The starting design is a nanobody modelled against an HD domain-containing protein from unclassified Caudoviricetes. It lies across several target helices and their neighbouring loops, using all three CDRs and part of its framework. All structures and binding effects described here are computed predictions, and none comes from an experiment.

Target sequence: MIRDITKPYRNKKIGHYIRSGDISCCITGSNHNVVNHHLIGHGYSAIGTKVDDWAQMALTHDLHQELHGKGWKAFEDKYGRTQKSMVAETMGLLHAMDVIDLNIIDLEHGTPDWLVEEMEKLTHD

Starting design: QWQLVESGGGLVQAGGSLRLSCTASGFAVGSNWMGWYRQTAGNEREWVAFIQPTGTINYADSVKGRFTISRDNAKNTVYLQMNSLKPEDTAVYYCATLDVRRFESTMYWGQGTPVTVSS

The two are predicted to dock like this:
């Protein structure tokens, strides 16, 4: 499922807020040395133009380095979490914190169906 | 229908403690983004603490080390243990959840429980 990049969403506040120390890592739950990571793979380019800025997740610096060094497929297999599920977790949290409004993002830029599907999976319903 | 009922607010001296409770109905607290917010007069509500479906917890800087969010899934209840209370913690505290289906912007709120911290 390829996102439409004709109107990419850009919001530098997302990455800054993730790195602020208020956001916990999706895998470890630690808020120490957390950095932002843009989604790679799954039909998205790892090189050149970044994906939309909503397509980010919170990881510790060490896990972020492991992901890039090991490659995203092996990383996701090791931790039993997909990057899409971690994007959904992080974006749901930022939406709840009123850092972003996913409804406005979807209306103005469009979001892929997998985003809401992954968010729904996290709610066990 | 989704409902949230807060309790445990009251008047307390600075340095004291209170435990707020939020009992949910219509959904499982263990399956949703659950959070506490607070609001002082004339200001916007501000988030205080969240616990995510995955169990990941986040606190606002102003309350880290003093407040603890937890949940009891069997009682379908979320708690906010507030220790070392300060006068600036005086606010109406709200329990909230986010309905993420189809990106609805509707936060479901309790009616709020007032907390007053006197010096």
């Amino acid at each position: 499922m390829i996102r439409d990049i004709t109107k990419p969403y850009r919001n530098k506040k997302i990455g800054h807020y993730i790195r602020s120390g208020d956001i916990s890592c999706c895998i470890t739950g630690s808020n120490h040395n957390v950095v932002n990571h843009h989604l790679i793979g799954h039909g998205y380019s790892a090189i050149g133009t970044k994906v939309d800025d909503w397509a980010q997740m919170a990881l510790t610096h060490d896990l972020h380095q492991e992901l890039h060094g090991k490659g995203w497929k092996a990383f996701e297999d090791k931790y039993g979490r997909t990057q899409k599920s971690m994007v959904a977790e992080t974006m749901g949290l930022l939406h709840a914190m009123d850092v972003i409004d996913l409804n406005i993002i979807d209306l103005e830029h469009g979001t892929p169906d997998w985003l809401v599907e992954e968010m729904e999976k996290l709610t066990h319903d | 229908q989704w409902q949230l009922v807060e309790s445990g607010g009251g008047l307390v001296q600075a340095g004291g403690s209170l435990r707020l409770s939020c009992t949910a109905s219509g959904f499982a607290v263990g399956s949703n983004w659950m959070g506490w917010y607070r609001q002082t007069a004339g200001n916007e509500r501000e988030w205080v603490a969240f616990i995510q479906p995955t169990g990941t917890i986040n606190y606002a800087d102003s309350v880290k080390g003093r407040f603890t969010i937890s949940r009891d899934n069997a009682k379908n209840t979320v708690y906010l243990q507030m220790n070392s209370l300060k006068p600036e913690d005086t606010a109406v505290y709200y329990c909230a959840t986010l309905d993420v289906r189809r990106f609805e912007s509707t936060m479901y709120w309790g009616q709020g429980t007032p907390v007053t911290v006197s010096s």

Residues are numbered sequentially along each chain, not by an antibody scheme. The binder's W33, W47 and F50 cover a largely nonpolar patch that includes target L93, A96 and M97. In CDR2, Q52 and T54 hydrogen-bond to target E89, and I57 and N58 to target S24. In CDR3, L98, V100 and F103 meet target H95, M119 and D106, respectively. Each design below is made from the best one so far, the incumbent, and compared with it.

## Design 1: W33N

The predicted effect of W33N, in CDR1, is negative. The tryptophan rests against target G92, L93, L122 and T123, whereas the asparagine variant cannot be placed reliably on the target. A small polar amide is probably a poor cover for this mostly nonpolar surface.

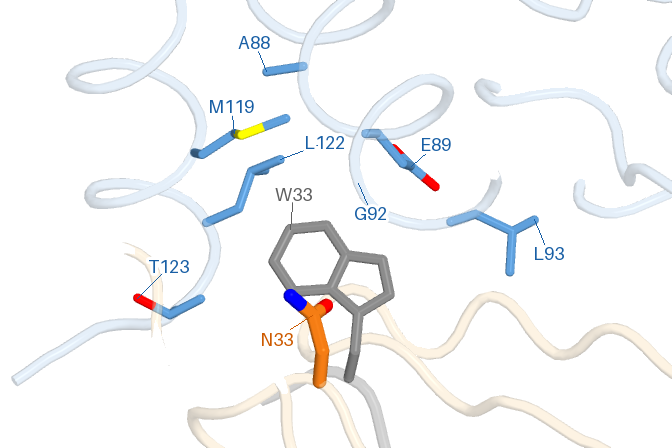
W33N beside target G92, L93, L122 and T123, with the old side chain gray, the new one orange and target residues blue. Here and below, any dashes link polar atoms that lie close in one sampled model; a bond that most other predictions lack is treated as absent in the text.

## Design 2: R101H+R102G

R101H+R102G, in CDR3, has a negative predicted effect. Both arginines only graze target V116 and E120, yet the variant has no dependable pose. Lost positive charge near an acidic surface or a more flexible loop could be responsible, but the two edits cannot be separated.

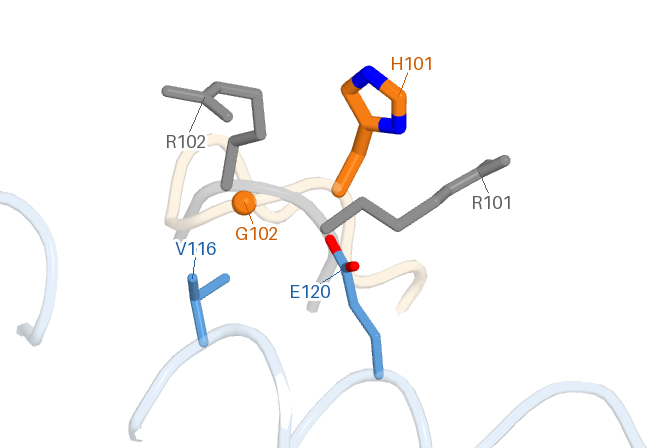
R101H+R102G near target V116 and E120.

## Design 3: S105F

For S105F, also in CDR3, the predicted effect is positive. Serine hardly reaches target H95 and N103. Phenylalanine lies against both, extends to target L102, V116 and M119, and hydrogen-bonds to H95 through its backbone. It appears to fill a hydrophobic hollow between helices, and this design becomes the incumbent.

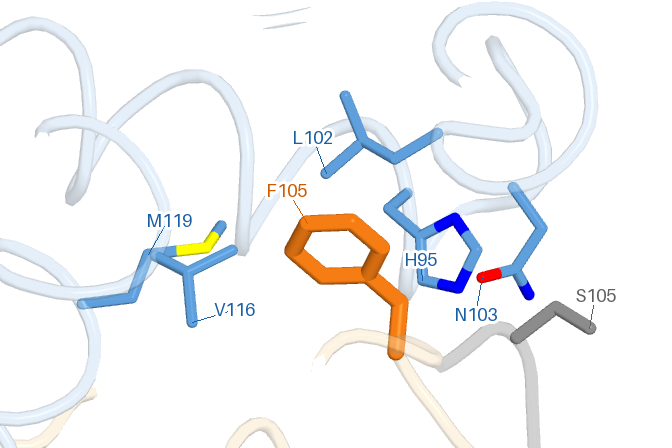
S105F among target H95, L102, N103, V116 and M119, with the old binder laid onto the new pose.

## Design 4: P53I

P53I, in CDR2, gives a negative predicted effect. Isoleucine keeps proline's contact with target L122 and adds T123, but binder S31, W33 and T54 lose their packing against target T123, G92 and E89, respectively. Proline may hold the loop in a shape that suits these neighbours, and it is retained.

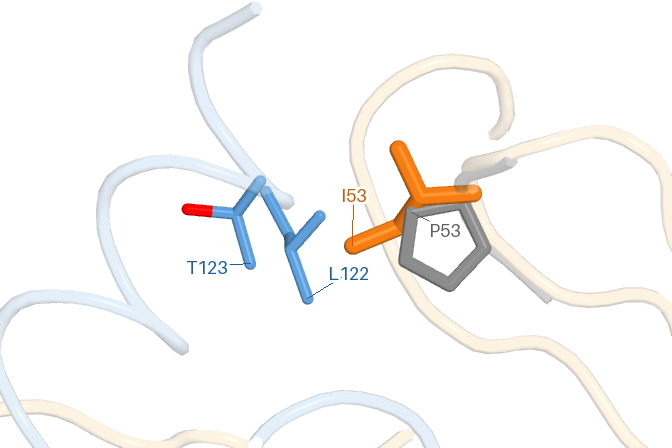
P53I beside target L122 and T123.

## Design 5: L98R

The predicted effect of L98R is strongly negative. This CDR3 leucine sits against target G92 and H95, and with arginine no reliable complex emerges. The likely difficulty is burying a long, charged side chain where the target helix comes so close.

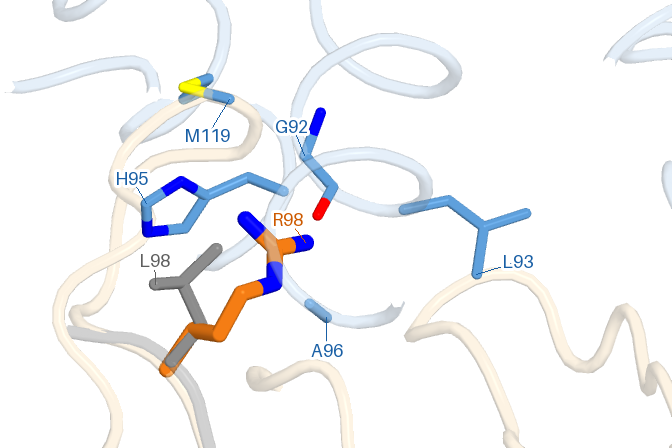
L98R near target G92 and H95, with the variant laid onto the earlier design's pose.

## Design 6: F103R

With F103R, in CDR3, the predicted effect is strongly positive. In the incumbent, phenylalanine touches only target V116. Arginine keeps that contact, forms salt bridges with target D106 and D113, and hydrogen-bonds to the backbone and side chain of target T111. Its charged tip seems well matched to this acidic site. Binder W33 and N58 also gain packing, and F103R is carried forward with S105F.

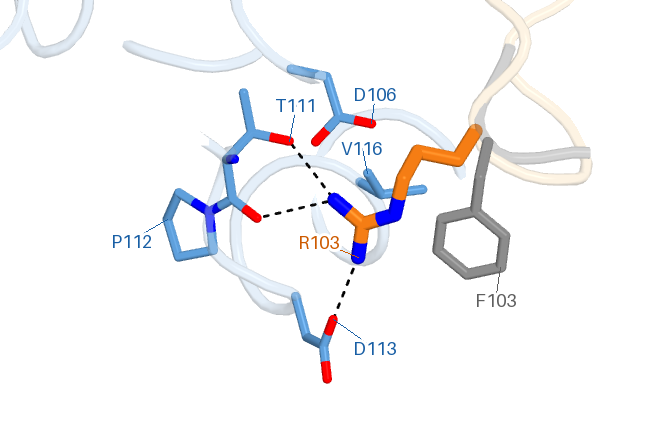
F103R among target D106, T111, D113 and V116.

## Design 7: Q52Y

Q52Y, in CDR2, has a negative predicted effect. Both residues lie against target E89 and L93, but tyrosine trades the hydrogen bond to E89 for one to the backbone of target S24. Binder K64 also loses its salt bridge with target D22, and binder N58 its contact with target M97, suggesting that the ring displaces this edge of the interface.

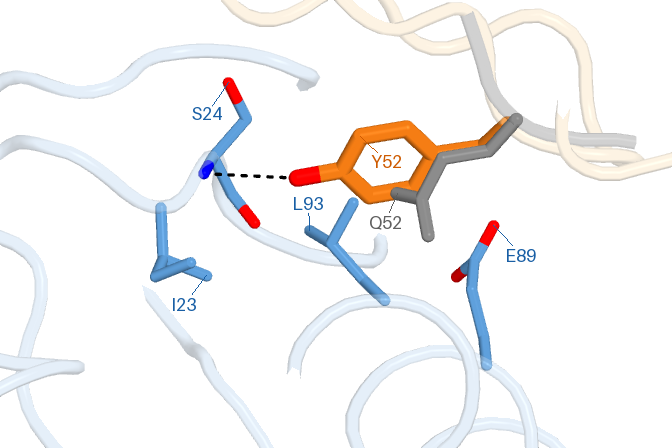
Q52Y near target S24, E89 and L93.

## Design 8: F105T

For F105T the predicted effect is negative. Threonine preserves the backbone hydrogen bonds to target H95 and N103 and still touches H95 and L102, but gives up packing against N103, V116 and M119. The advantage of binder F105, which stays, therefore seems to lie in the reach of its side chain.

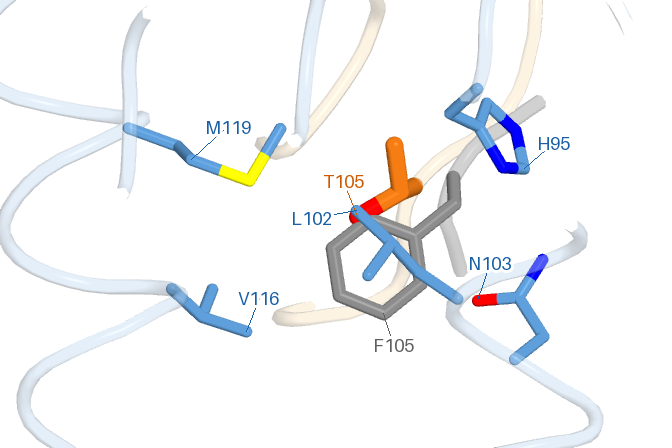
F105T among target H95, L102, N103, V116 and M119.

## Design 9: Q52N

The predicted effect of Q52N is neutral. Asparagine no longer reaches target L93, and a few contacts lapse elsewhere, but the hydrogen bond to target E89 survives. Set beside Q52Y, this suggests that a compact amide bonding to E89 matters more than its exact length. The incumbent keeps Q52.

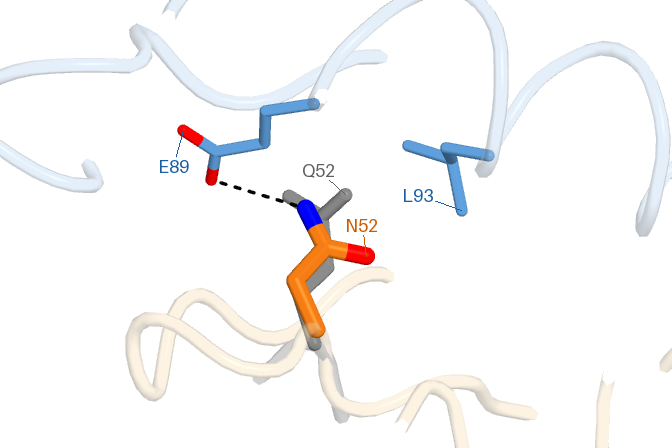
Q52N beside target E89 and L93.

## Design 10: R103I

R103I produces a negative predicted effect. Arginine's links to target D106, T111, D113 and V116 disappear, and isoleucine finds no lasting contact. Like phenylalanine, it offers this acidic site neither charge nor side-chain hydrogen bonds, which probably explains why arginine ranks above both.

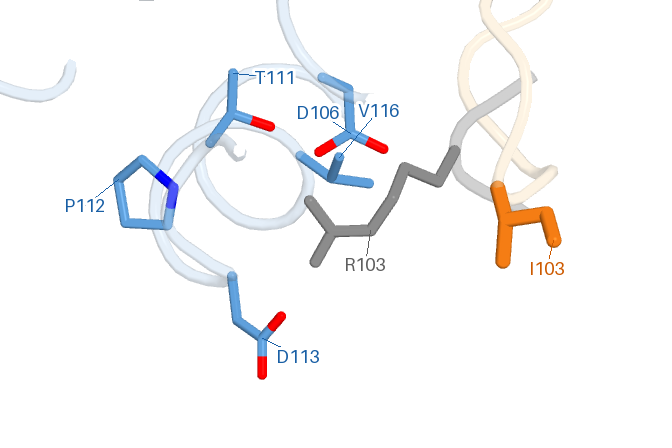
R103I near target D106, T111, D113 and V116.

## Design 11: V100F

With V100F, in CDR3, the predicted effect is strongly negative. Valine sits against target M119 and E120, while phenylalanine touches only M119. Binder W33 also loses packing against target E89 and L93, and binder W47 its hydrogen bond to target Y17. The ring may be too bulky here, levering the surfaces apart.

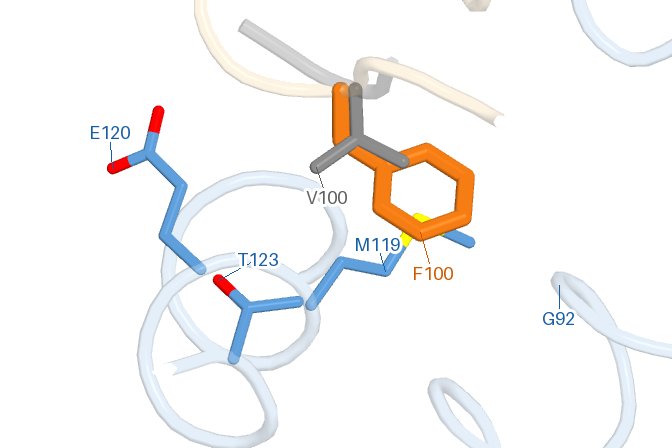
V100F beside target M119, E120 and T123.

## Design 12: T56V+D99R

Together, T56V+D99R have a positive predicted effect. In CDR2, threonine only brushes the target, whereas valine settles against target G29. Binder position 99, in CDR3, makes no persistent contact before or after, although arginine might suit the target's net negative charge. Binder R103 and E104 each give up a contact, so the interface explains the gain poorly. Neither edit can be credited alone, and both enter the incumbent.

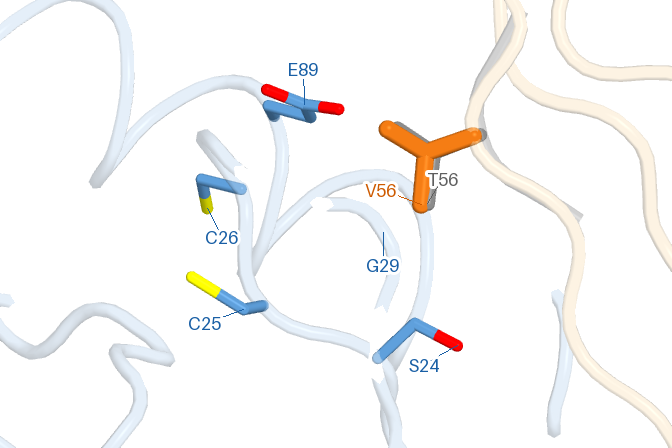
T56V near target S24, C25, G29 and E89.

## Design 13: N58Y+M107Y

The predicted effect of N58Y+M107Y is strongly negative. In CDR2, Y58 spreads over target D22, I23 and S24 and bonds to the S24 backbone, but loses asparagine's hydrogen bonds to the D22 backbone and S24 side chain. In CDR3, residue 107 shifts from target A96 to H95. Binder W33 and W47 also lose hydrogen bonds. Either ring, or both, may disturb the overall fit despite the added packing.

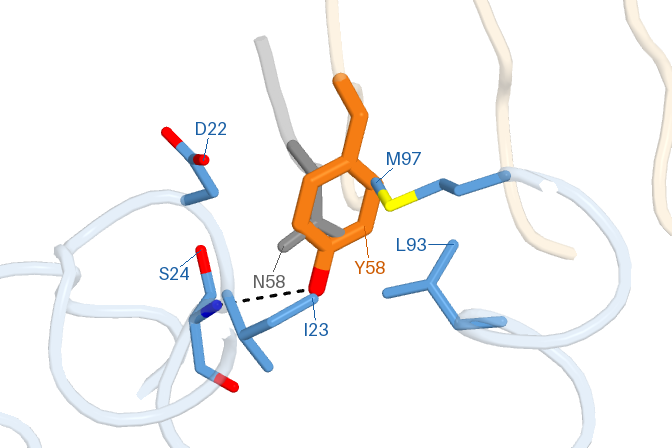
N58Y among target D22, I23, S24, L93 and M97.

## Design 14: W33L

W33L has a positive predicted effect. Tryptophan spans target E89, G92, L93, M119, L122 and T123, while leucine touches only L93, so local contacts do not explain the gain. Elsewhere, binder F27 reaches target D125 and the CDR2 hydrogen bonds rearrange. Given W33N, the position seems to need nonpolar character, with a smaller residue perhaps letting its neighbours settle. The edit is carried forward.

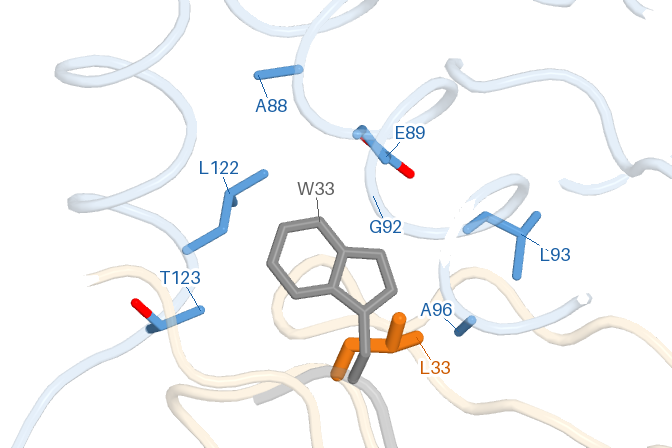
W33L near target E89, G92, L93, L122 and T123.

## Design 15: V56I+F105K

For V56I+F105K the predicted effect is neutral. Isoleucine adds target C26 to the contact with G29. Lysine loses the backbone hydrogen bond to target H95 but, like phenylalanine, lies along H95, L102, N103 and M119. Its long aliphatic stem may supply the reach that serine and threonine lack, though the two edits could also offset each other. Neither is kept.

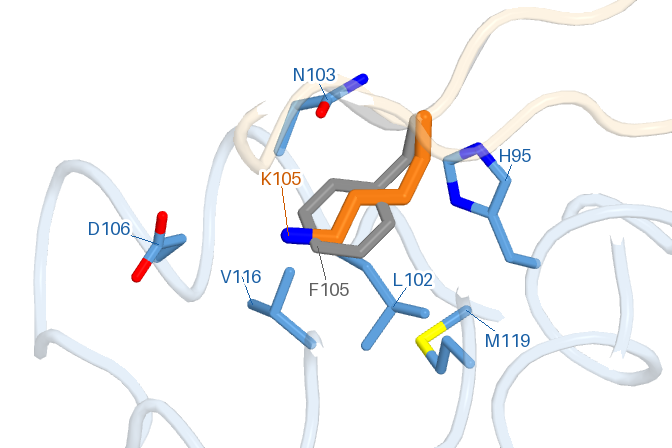
F105K among target H95, L102, N103 and M119.

## Design 16: N32G+E104R

N32G+E104R has essentially no predicted effect. In CDR1, asparagine's contacts with target T123 and H124 give way to a hydrogen bond between the backbones of glycine and target L122. Binder residue 104 only skims target N103 with either charge, and binder F27 and L98 lose some packing. These changes may roughly cancel, and the incumbent stands.

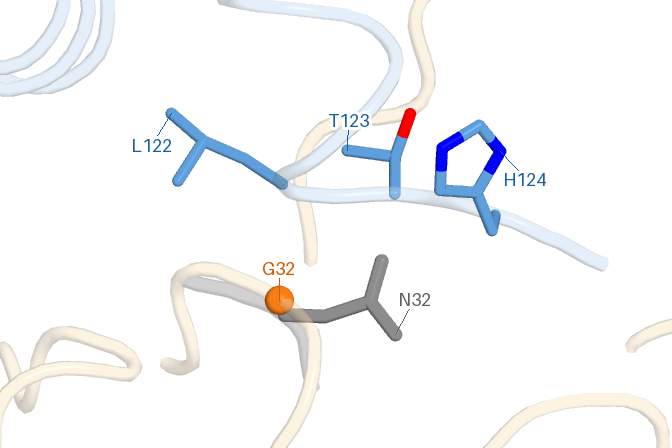
N32G beside target L122, T123 and H124.

## Design 17: V100I

The predicted effect of V100I is neutral. Isoleucine preserves valine's packing against target M119, E120 and T123, although backbone hydrogen bonds from binder positions 100 and 105 to target T123 and H95 are lost. The site apparently accepts one extra carbon more readily than an aromatic ring. Valine remains.

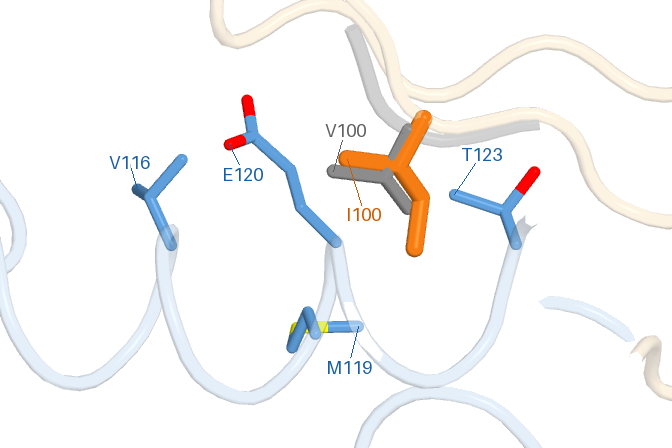
V100I beside target M119, E120 and T123.

## The final design and what the target favors

The best design overall is design 14, which carries W33L+T56V+D99R+F103R+S105F. Relative to the start, the combined predicted effect is strongly positive, and the interface is modelled with confidence.

Final design: QWQLVESGGGLVQAGGSLRLSCTASGFAVGSNLMGWYRQTAGNEREWVAFIQPTGVINYADSVKGRFTISRDNAKNTVYLQMNSLKPEDTAVYYCATLRVRRREFTMYWGQGTPVTVSS

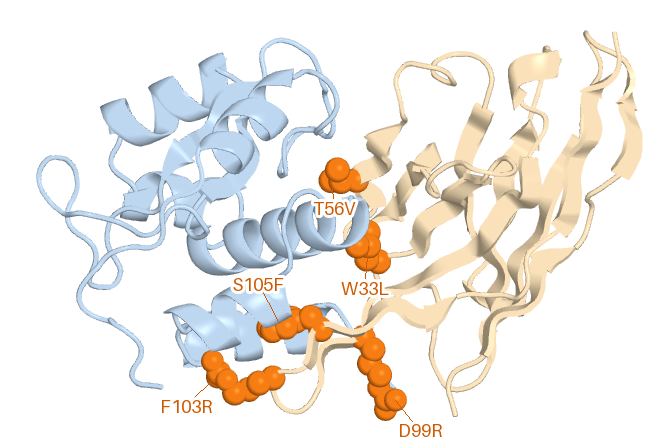
The whole final complex, with the target pale blue, the binder pale orange and side chains that differ from the start as orange spheres.

The predictions favor a CDR3 that pairs charge with nonpolar packing. Binder position 103 does best with arginine facing target D106, T111 and D113. Position 105 prefers a side chain long enough to reach target M119, such as phenylalanine or possibly lysine. Leucine at binder position 98 and valine or isoleucine at 100 complete the fit against the helices.

Elsewhere on the binder, the predictions favor leucine at 33 over target L93, an amide at 52 bonding to target E89, and proline at 53. V56 and R99 are supported only as a pair. The changes to avoid are a small polar residue at 33 or 105, arginine at 98, a nonpolar residue at 103, aromatic rings at 52 or 100, and the combinations R101H+R102G and N58Y+M107Y. In these models, the target rewards a side chain's size and chemistry more than the breadth of its contacts.